How does a binder hold on to helices where hydrophobic side chains lie among charged ones? It has to cover the greasy patches without stranding a charge away from water or a partner. That was the problem posed to a nanobody by this target, a MarR-family transcriptional regulator from Sphingomonadaceae. Every structure and binding effect here was predicted, and none was measured.

The target sequence: METSAGSEITANKEDADSIRFRLNRIESKDRESPDEKGRDATMTARTTRTLDLQNSVGVLLNFLSTRLTASGSATYRSRFGLGILEFRLLVMLAAEPDIPPSRICEVMGLDGGAVSRALRGMEARGLVASRPDRRNPAYKLWSLTAEGARLQDAAVPISMERDAILLAGFSDEERTMLIAMLRRMLAQVDGLRDLIDQP

The starting nanobody: QVQLQESGGGLVQAGGSLRLSCAASGSIRIIDDMGWYRQAPGKQRELVAHSTSEGITFYADSVKGRFTISRDNAKNTVYLQMNSLKPEDTAVYYCNALELFRGGGILTYWGQGTQVTVSS

The predicted pose of the binder on its target:
């Protein structure tokens, strides 16, 4: 009896391609001479481990995230003249006004330069405004303007429509379970730091 | 800023029970997700149990039927009832919390850990 395949922890394909060394383990350099009529699907004689693109959750999430980001950027830019970062900032500031850029960076895991550039561009367009923090005058506190709030209100339905397309055909139970499983994975992400310490 | 304080760890005989508590302070809102992880010496940290504020729970297979996670949302406190304890349950137990923000932001918090030791 074959043992159950345990979960295999592998680097995302894009991470491997972008960072380093996965190429040292590429099985494609080993030529295999499969027998046409007896093709061996396992390919065990030439074994080098490779990512199973179709069944790796990490790889599939990366593919999805990349495509959603590209599609979202095109959509918000075409409809509203917004990049996806600017849209995310509108949504955050609508929910949490009067906050410094450091809070935005902390919450969203974003680079201070990118946040600062986006906020200044949005300010130039009249979408956000800042004021000095009276308790710490070196810091600015950012909020949406009335125009920024109107733009956020117009853009949110597009985001909801995108979700509806992605989830078309899913039952309510499937949607609930999918969200729960994604949140469970989010809870586990810090555990990936254990791999950073490998030599 | 959110801070997590665990309590309830200790030494217990195999077959015994312990109840862990973890209170989150520094937030005026209900924390979205809270849970328990554990780490034994020489092993990776692993999920034990996880609870959303809506009451959806998950358990590691090794603890199902023996451990129960629960929450008091009003106090931002999560509990882990550990029954039928085994020596293999010996580890440092860490509280974990997630805050989720509109626009795709997330903050993750960890407690300092509490030792649970199950003697044979």
């Amino acid at each position: 009896m074959e043992t159950s395949a345990g979960s295999e922890i592998t680097a995302n394909k894009e991470d491997a391609d972008s960072i380093r060394f996965r190429l040292n383990r590429i099985e494609s350099k080993d030529r295999e001479s499969p027998d046409e009529k007896g093709r061996d699907a396992t390919m065990t004689a030439r074994t080098t481990r490779t990512l199973d693109l179709q069944n790796s959750v990490g790889v599939l999430l990366n593919f999805l995230s990349t495509r959603l980001t590209a599609s979202g950027s095109a959509t918000y830019r075409s409809r509203f003249g917004l990049g996806i970062l600017e849209f995310r900032l509108l949504v955050m500031l609508a929910a949490e006004p009067d906050i410094p850029p450091s809070r935005i960076c902390e919450v969203m895991g974003l680079d201070g330069g990118a946040v600062s550039r986006a906020l200044r561009g949005m300010e130039a367009r009249g979408l956000v405004a800042s004021r000095p923090d009276r308790r710490n005058p070196a810091y600015k506190l950012w909020s949406l303007t009335a125009e920024g709030a109107r733009l956020q209100d117009a853009a949110v339905p597009i985001s909801m429509e995108r979700d509806a397309i992605l989830l078309a055909g899913f039952s309510d139970e499937e949607r609930t379970m999918l969200i729960a499983m994604l949140r469970r994975m989010l809870a586990q992400v810090d555990g990936l730091r254990d791999l950073i310490d490998q030599p | 800023q959110v801070q997590l304080q665990e309590s309830g760890g200790g030494l217990v005989q195999a077959g015994g029970s312990l109840r862990l508590s973890c209170a989150a302070s520094g937030s005026i809102r209900i924390i979205d997700d809270m849970g328990w992880y554990r780490q034994a010496p020489g092993k990776q940290r692993e999920l034990v149990a996880h609870s959303t504020s809506e009451g959806i729970t998950f358990y590691a297979d090794s603890v199902k039927g023996r451990f129960t996670i629960s929450r008091d949302n009003a106090k931002n406190t999560v509990y882990l009832q550990m029954n039928s304890l085994k020596p293999e349950d010996t580890a440092v137990y860490y509280c974990n919390a997630l805050e989720l923000f509109r626009g795709g932001g997330i903050l993750t918090y960890w407690g300092q850990g509490t030792q649970v030791t199950v003697s044979s």

Numbering ran sequentially along each chain. In the starting model, the binder's Asp33 and Glu54 formed salt bridges with target Arg183, while its CDR3 loop reached across to target Arg88, Val91 and Val107. Each mutant was built from the best design so far, the incumbent, and compared with it.

With p.Asp32Ile/p.Arg102Phe/p.Leu107Trp, the predicted interaction suffered badly. In CDR3, Arg102 had rested against target Val91 and Ala95, and Leu107 against target Glu106 and Val107, while Asp32 in CDR1 only grazed target Arg183. The aromatic rings may have been hard to accommodate, but the mutant had no reliable pose to inspect.

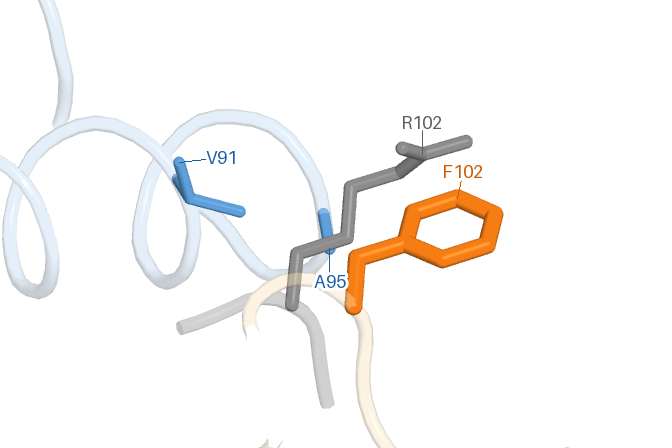
The p.Arg102Phe change, with the old side chain gray, the new one orange, and target Val91 and Ala95 blue. Throughout, dashed lines are the polar contacts of just the one model drawn; the discussion ignores those that don't recur across predictions.

Against the incumbent, p.Phe58Asn/p.Arg102Asp/p.Ile106Leu was predicted to be much weaker. Phe58 in CDR2 had covered target Ala180 and Arg184, and binder Ile106 had touched target Leu186 while pairing backbones with target Val107. The new contacts were uncertain, though short polar groups at 58 and 102 plausibly offered too little nonpolar surface.

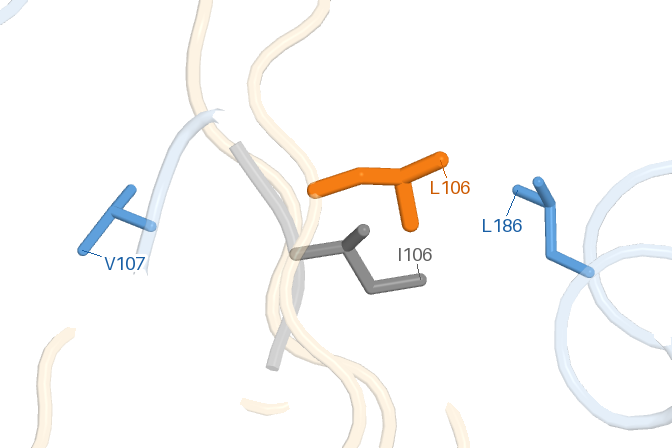
The p.Ile106Leu change beside target Val107 and Leu186.

For p.Asp33Glu/p.Gly103Asn/p.Ile106Trp, computed binding was far lower, with no dependable placement. Glutamate kept the charge that had paired with target Arg183 but lengthened its reach. Binder Gly103 had hydrogen-bonded through its backbone to target Arg88, and adding a side chain there, or an indole at 106, could have distorted the loop.

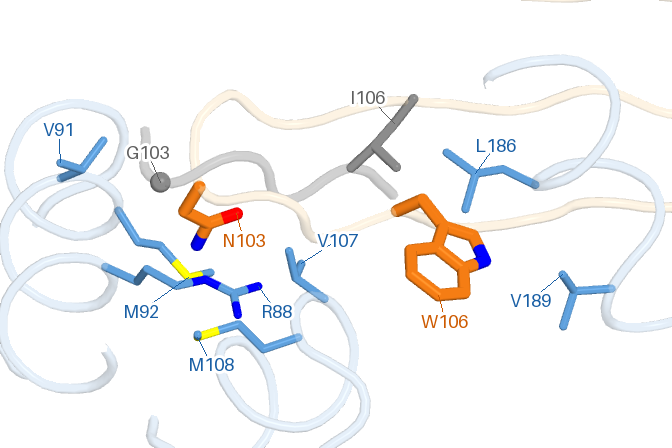
The p.Gly103Asn/p.Ile106Trp changes near target Arg88, Val107 and Leu186.

The modelled interaction also suffered heavily with p.Glu54Leu/p.Leu100Ser/p.Phe101Leu. These changes removed both an acid and a hydrophobic neighbour of target Arg183, along with the ring that had lain against target Val107. No trustworthy pose emerged, and any of those losses might have mattered.

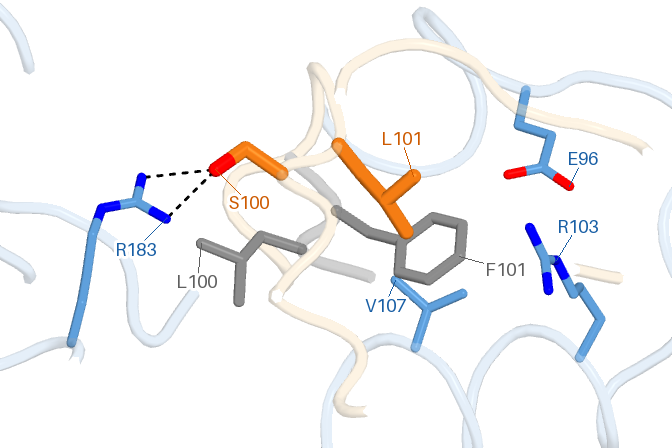
The p.Leu100Ser/p.Phe101Leu changes with target Arg103, Val107 and Arg183.

Next to the incumbent, p.Asp33Tyr/p.Leu100Tyr/p.Gly105Val came out much weaker in the prediction. Binder Asp33 and Leu100 had both met target Arg183, and Gly105 had skimmed target Val107 and Met108. The tyrosines sacrificed a charge pair and perhaps crowded the arginine, although the new arrangement remained unresolved.

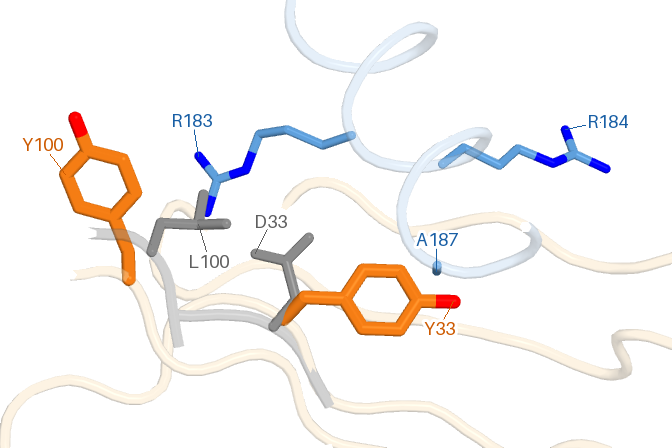
The p.Asp33Tyr/p.Leu100Tyr changes laid onto the earlier pose, with target Arg183, Arg184 and Ala187.

For p.Ile56Thr/p.Arg102Leu/p.Gly103Asp, predicted binding was lower. Ile56 in CDR2 had made only glancing contact with target Thr176 and Ala180. You might expect aspartate at 103 to pair with target Arg88, but no convincing pose supported that, and glycine's backbone freedom may have been worth more.

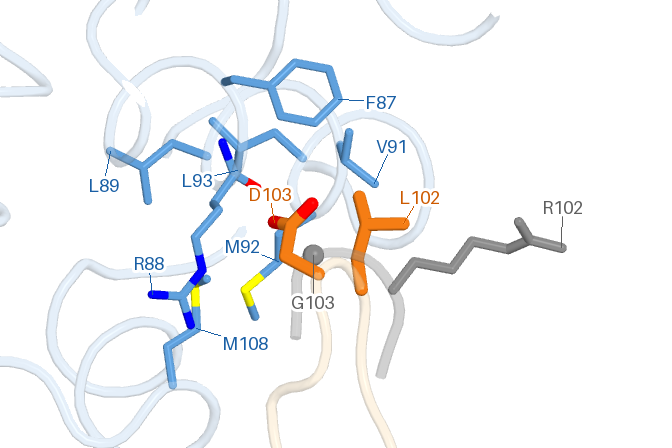
The p.Arg102Leu/p.Gly103Asp changes laid onto the earlier pose, with target Arg88, Val91 and Met92.

With p.Leu98Gln/p.Leu100Arg/p.Gly104Ser, the computed interaction suffered severely, and the binder could not be placed with confidence. Its Leu98 had covered target Leu186 and Ala187, while its Gly104 had brushed target Arg88. A polar amide on that hydrophobic patch and a positive charge beside target Arg183 were both plausible liabilities.

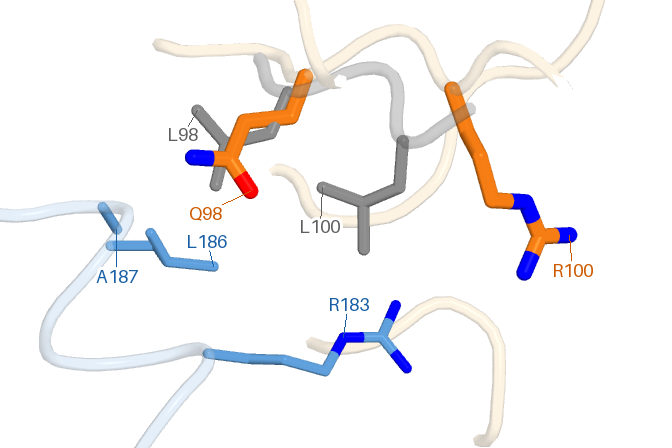
The p.Leu98Gln/p.Leu100Arg changes laid onto the earlier pose, with target Arg183, Leu186 and Ala187.

Against the incumbent, still the starting design, p.Gly104Val/p.Ile106Val/p.Thr108Ser was predicted to be stronger. Binder Val104 now nestled against target Val91 and Met92, its backbone hydrogen-bonding to target Arg88. Binder Val106 lost touch with target Leu186 but kept the backbone bond to target Val107, and Ser108 hydrogen-bonded to target Asp190, which threonine had merely leaned on.

The pose shifted too. Binder Asp33 settled against target Arg183, His50 met target Arg184, and Thr52 moved from target Arg183 to Ala180. Covering a hydrophobic patch and giving an acid a partner both made chemical sense, though no single change could claim the gain. All three were carried forward.

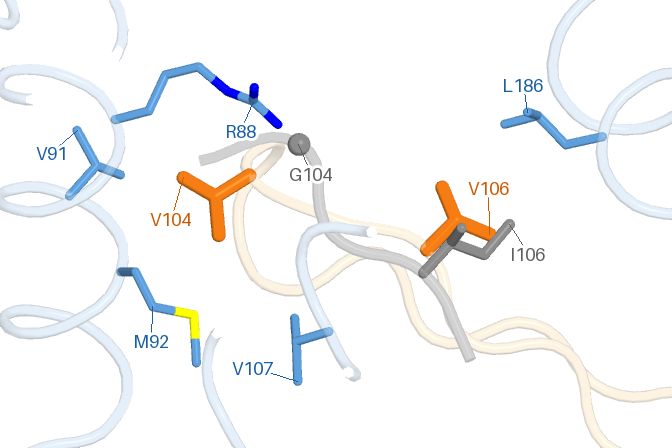
The p.Gly104Val/p.Ile106Val changes with target Arg88, Val91, Met92, Val107 and Leu186.

For p.Asp33Ile/p.Leu98Phe/p.Phe101Pro, expected binding was far lower than the new incumbent's. Isoleucine could not keep the salt bridge to target Arg183, and proline replaced an aromatic ring lying against target Arg103 and Val107. Phenylalanine may also have overfilled the space by target Leu186, but there was no firm pose to check.

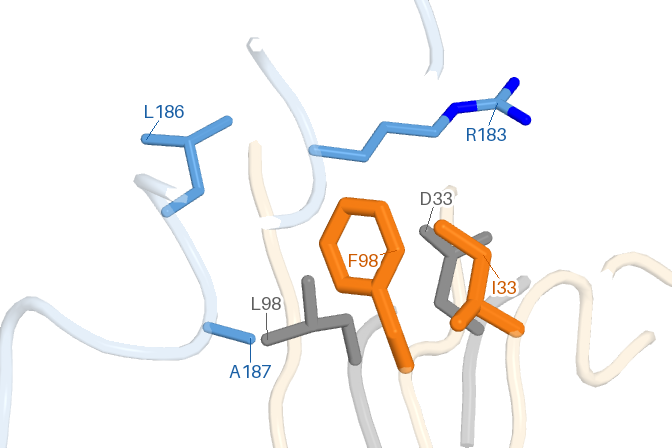
The p.Asp33Ile/p.Leu98Phe changes near target Arg183, Leu186 and Ala187.

The predicted interaction suffered greatly with p.Asp33Val/p.Leu98Gln/p.Phe101Pro as well, again without a settled pose. Binder position 98 was now polar rather than aromatic. What these related mutants shared was the lost acid and the proline in CDR3, which made both suspects without clearing position 98.

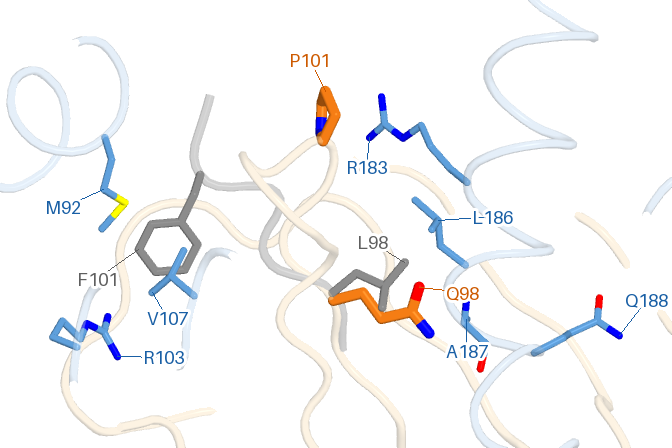
The p.Leu98Gln/p.Phe101Pro changes laid onto the earlier pose, with target Arg103, Val107, Leu186 and Ala187.

Compared with the incumbent, p.Arg29Tyr/p.Phe58Met/p.Val104Trp was modelled as much weaker. Binder Arg29 had scarcely reached target Ala95, but Phe58 had spread across target Met177, Ala180, Met181 and Arg184. With the new geometry uncertain, we can only infer that methionine replaced that flat ring poorly, or that tryptophan was too large beside target Val91 and Met92.

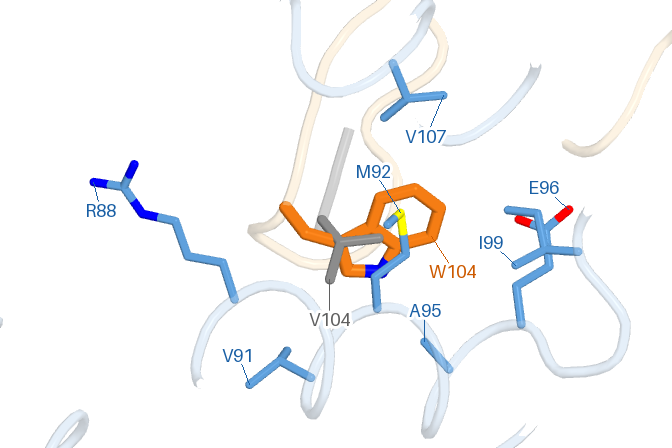
The p.Val104Trp change among target Arg88, Val91, Met92 and Ala95.

For p.Ile56Thr/p.Leu100Tyr/p.Phe101Asp, computed binding was far lower, and no clear pose was found. In the incumbent, Ile56 sat against target Thr176 and Ala180, and threonine offered less hydrocarbon there. Tyrosine added bulk by target Arg183, while aspartate, despite the nearby target Arg103, was probably a poor neighbour for target Val107.

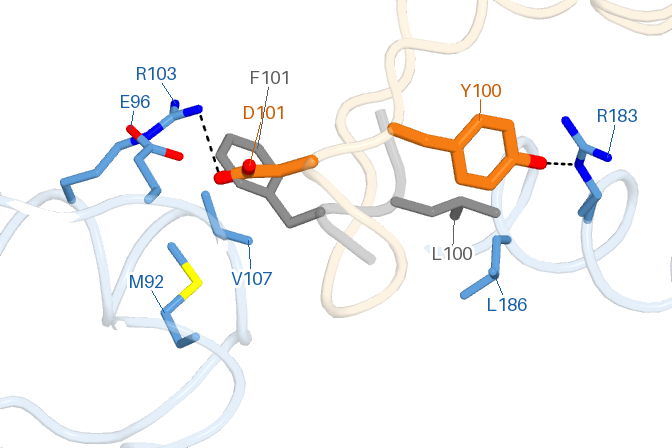
The p.Leu100Tyr/p.Phe101Asp changes with target Arg103, Val107 and Arg183.

With p.Ile28Arg/p.Arg29Gly/p.Val104Phe, the modelled interaction suffered sharply. Arg28 in CDR1 gained a salt bridge to target Glu96, but also pressed against the like-charged target Arg103, which Gly29 just grazed. Binder Phe104 kept target Val91, traded target Met92 for Met108, and lost its backbone bond to target Arg88. Elsewhere, binder Leu47 left target Arg184, and binder Thr52 and Ile56 left target Ala180. The new salt bridge apparently could not pay for all that.

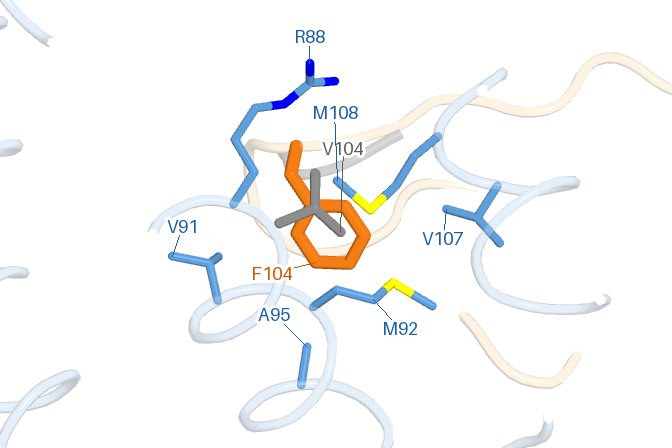
The p.Val104Phe change with target Arg88, Val91, Met92 and Met108.

Set against the incumbent, p.Glu54Gln/p.Ile56Lys/p.Phe101Ile was predicted to be weaker. Gln54 gave up the salt bridge to target Arg183, and Lys56 left target Thr176 and Ala180 for faint contact with target Gly6 and Glu8. Ile101 kept target Val107 but not Arg103. As the pose shifted, binder Leu47, Thr52 and Phe58 lost target Arg184, Ala180 and Met177 respectively, suggesting a poorer fit along that helix.

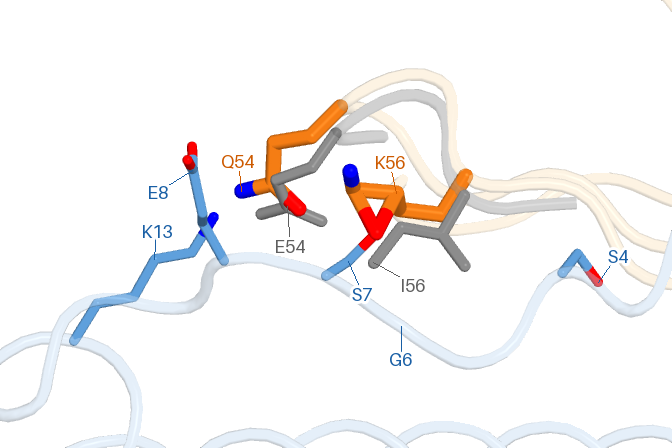
The p.Glu54Gln/p.Ile56Lys changes near target Gly6 and Glu8, with the old binder laid onto the new pose.

For p.Thr52Val/p.Ser53Asp/p.Thr57Val, all in CDR2, predicted binding was higher. Val52, with a methyl in place of a hydroxyl, touched target Arg183 as well as Ala180. Asp53 lost serine's hydrogen bond and only brushed that arginine, while position 57 had no lasting contact before or after. The pose shifted, and binder Glu54 lost its salt bridge. Better nonpolar packing may have helped, but the contacts did not fully explain the gain. These changes were kept.

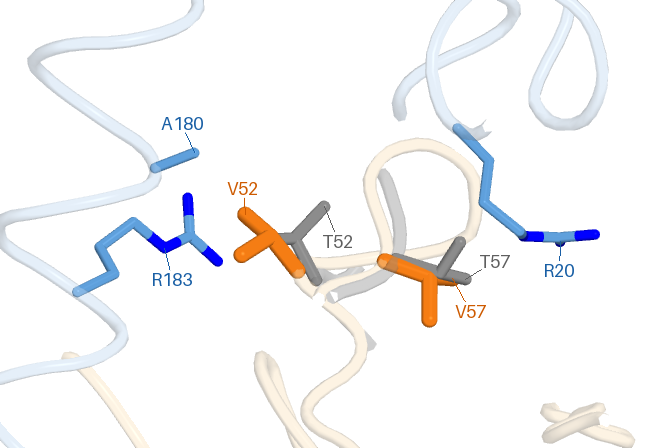
The p.Thr52Val/p.Thr57Val changes with target Arg20, Ala180 and Arg183, the old binder laid onto the new pose.

The best design therefore carried p.Thr52Val/p.Ser53Asp/p.Thr57Val/p.Gly104Val/p.Ile106Val/p.Thr108Ser. It was predicted to bind far better than the start, with moderate confidence in its interface.

Its sequence: QVQLQESGGGLVQAGGSLRLSCAASGSIRIIDDMGWYRQAPGKQRELVAHSVDEGIVFYADSVKGRFTISRDNAKNTVYLQMNSLKPEDTAVYYCNALELFRGVGVLSYWGQGTQVTVSS

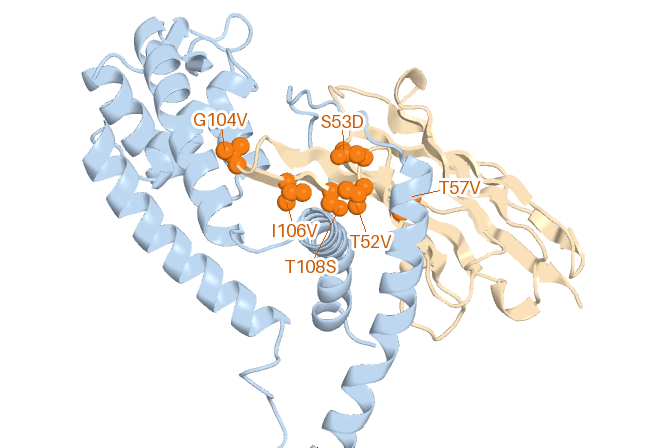
The whole final complex, with the target pale blue, the binder pale orange, and side chains differing from the start as orange spheres.

So what did this target want? Since changes always came in groups, the lessons for single positions remained inferences. The predictions favored surrounding target Arg183 with a short acid at binder position 33 and aliphatic side chains at 52 and 100, whereas the salt bridge from 54 was dispensable. Along the same target helix, they favored the binder's hydrophobic Ile56, Phe58 and Leu98, with its Ser108 and framework Trp110 hydrogen-bonding to target Asp190.

Across the site, they favored binder Phe101 and Leu107 against target Val107, a backbone bond from binder position 106, and a compact valine at 104 against target Val91 and Met92. The combinations they disfavored removed the binder's Asp33, put large rings at 100, 104 or 106, or placed polar groups on its hydrophobic contacts.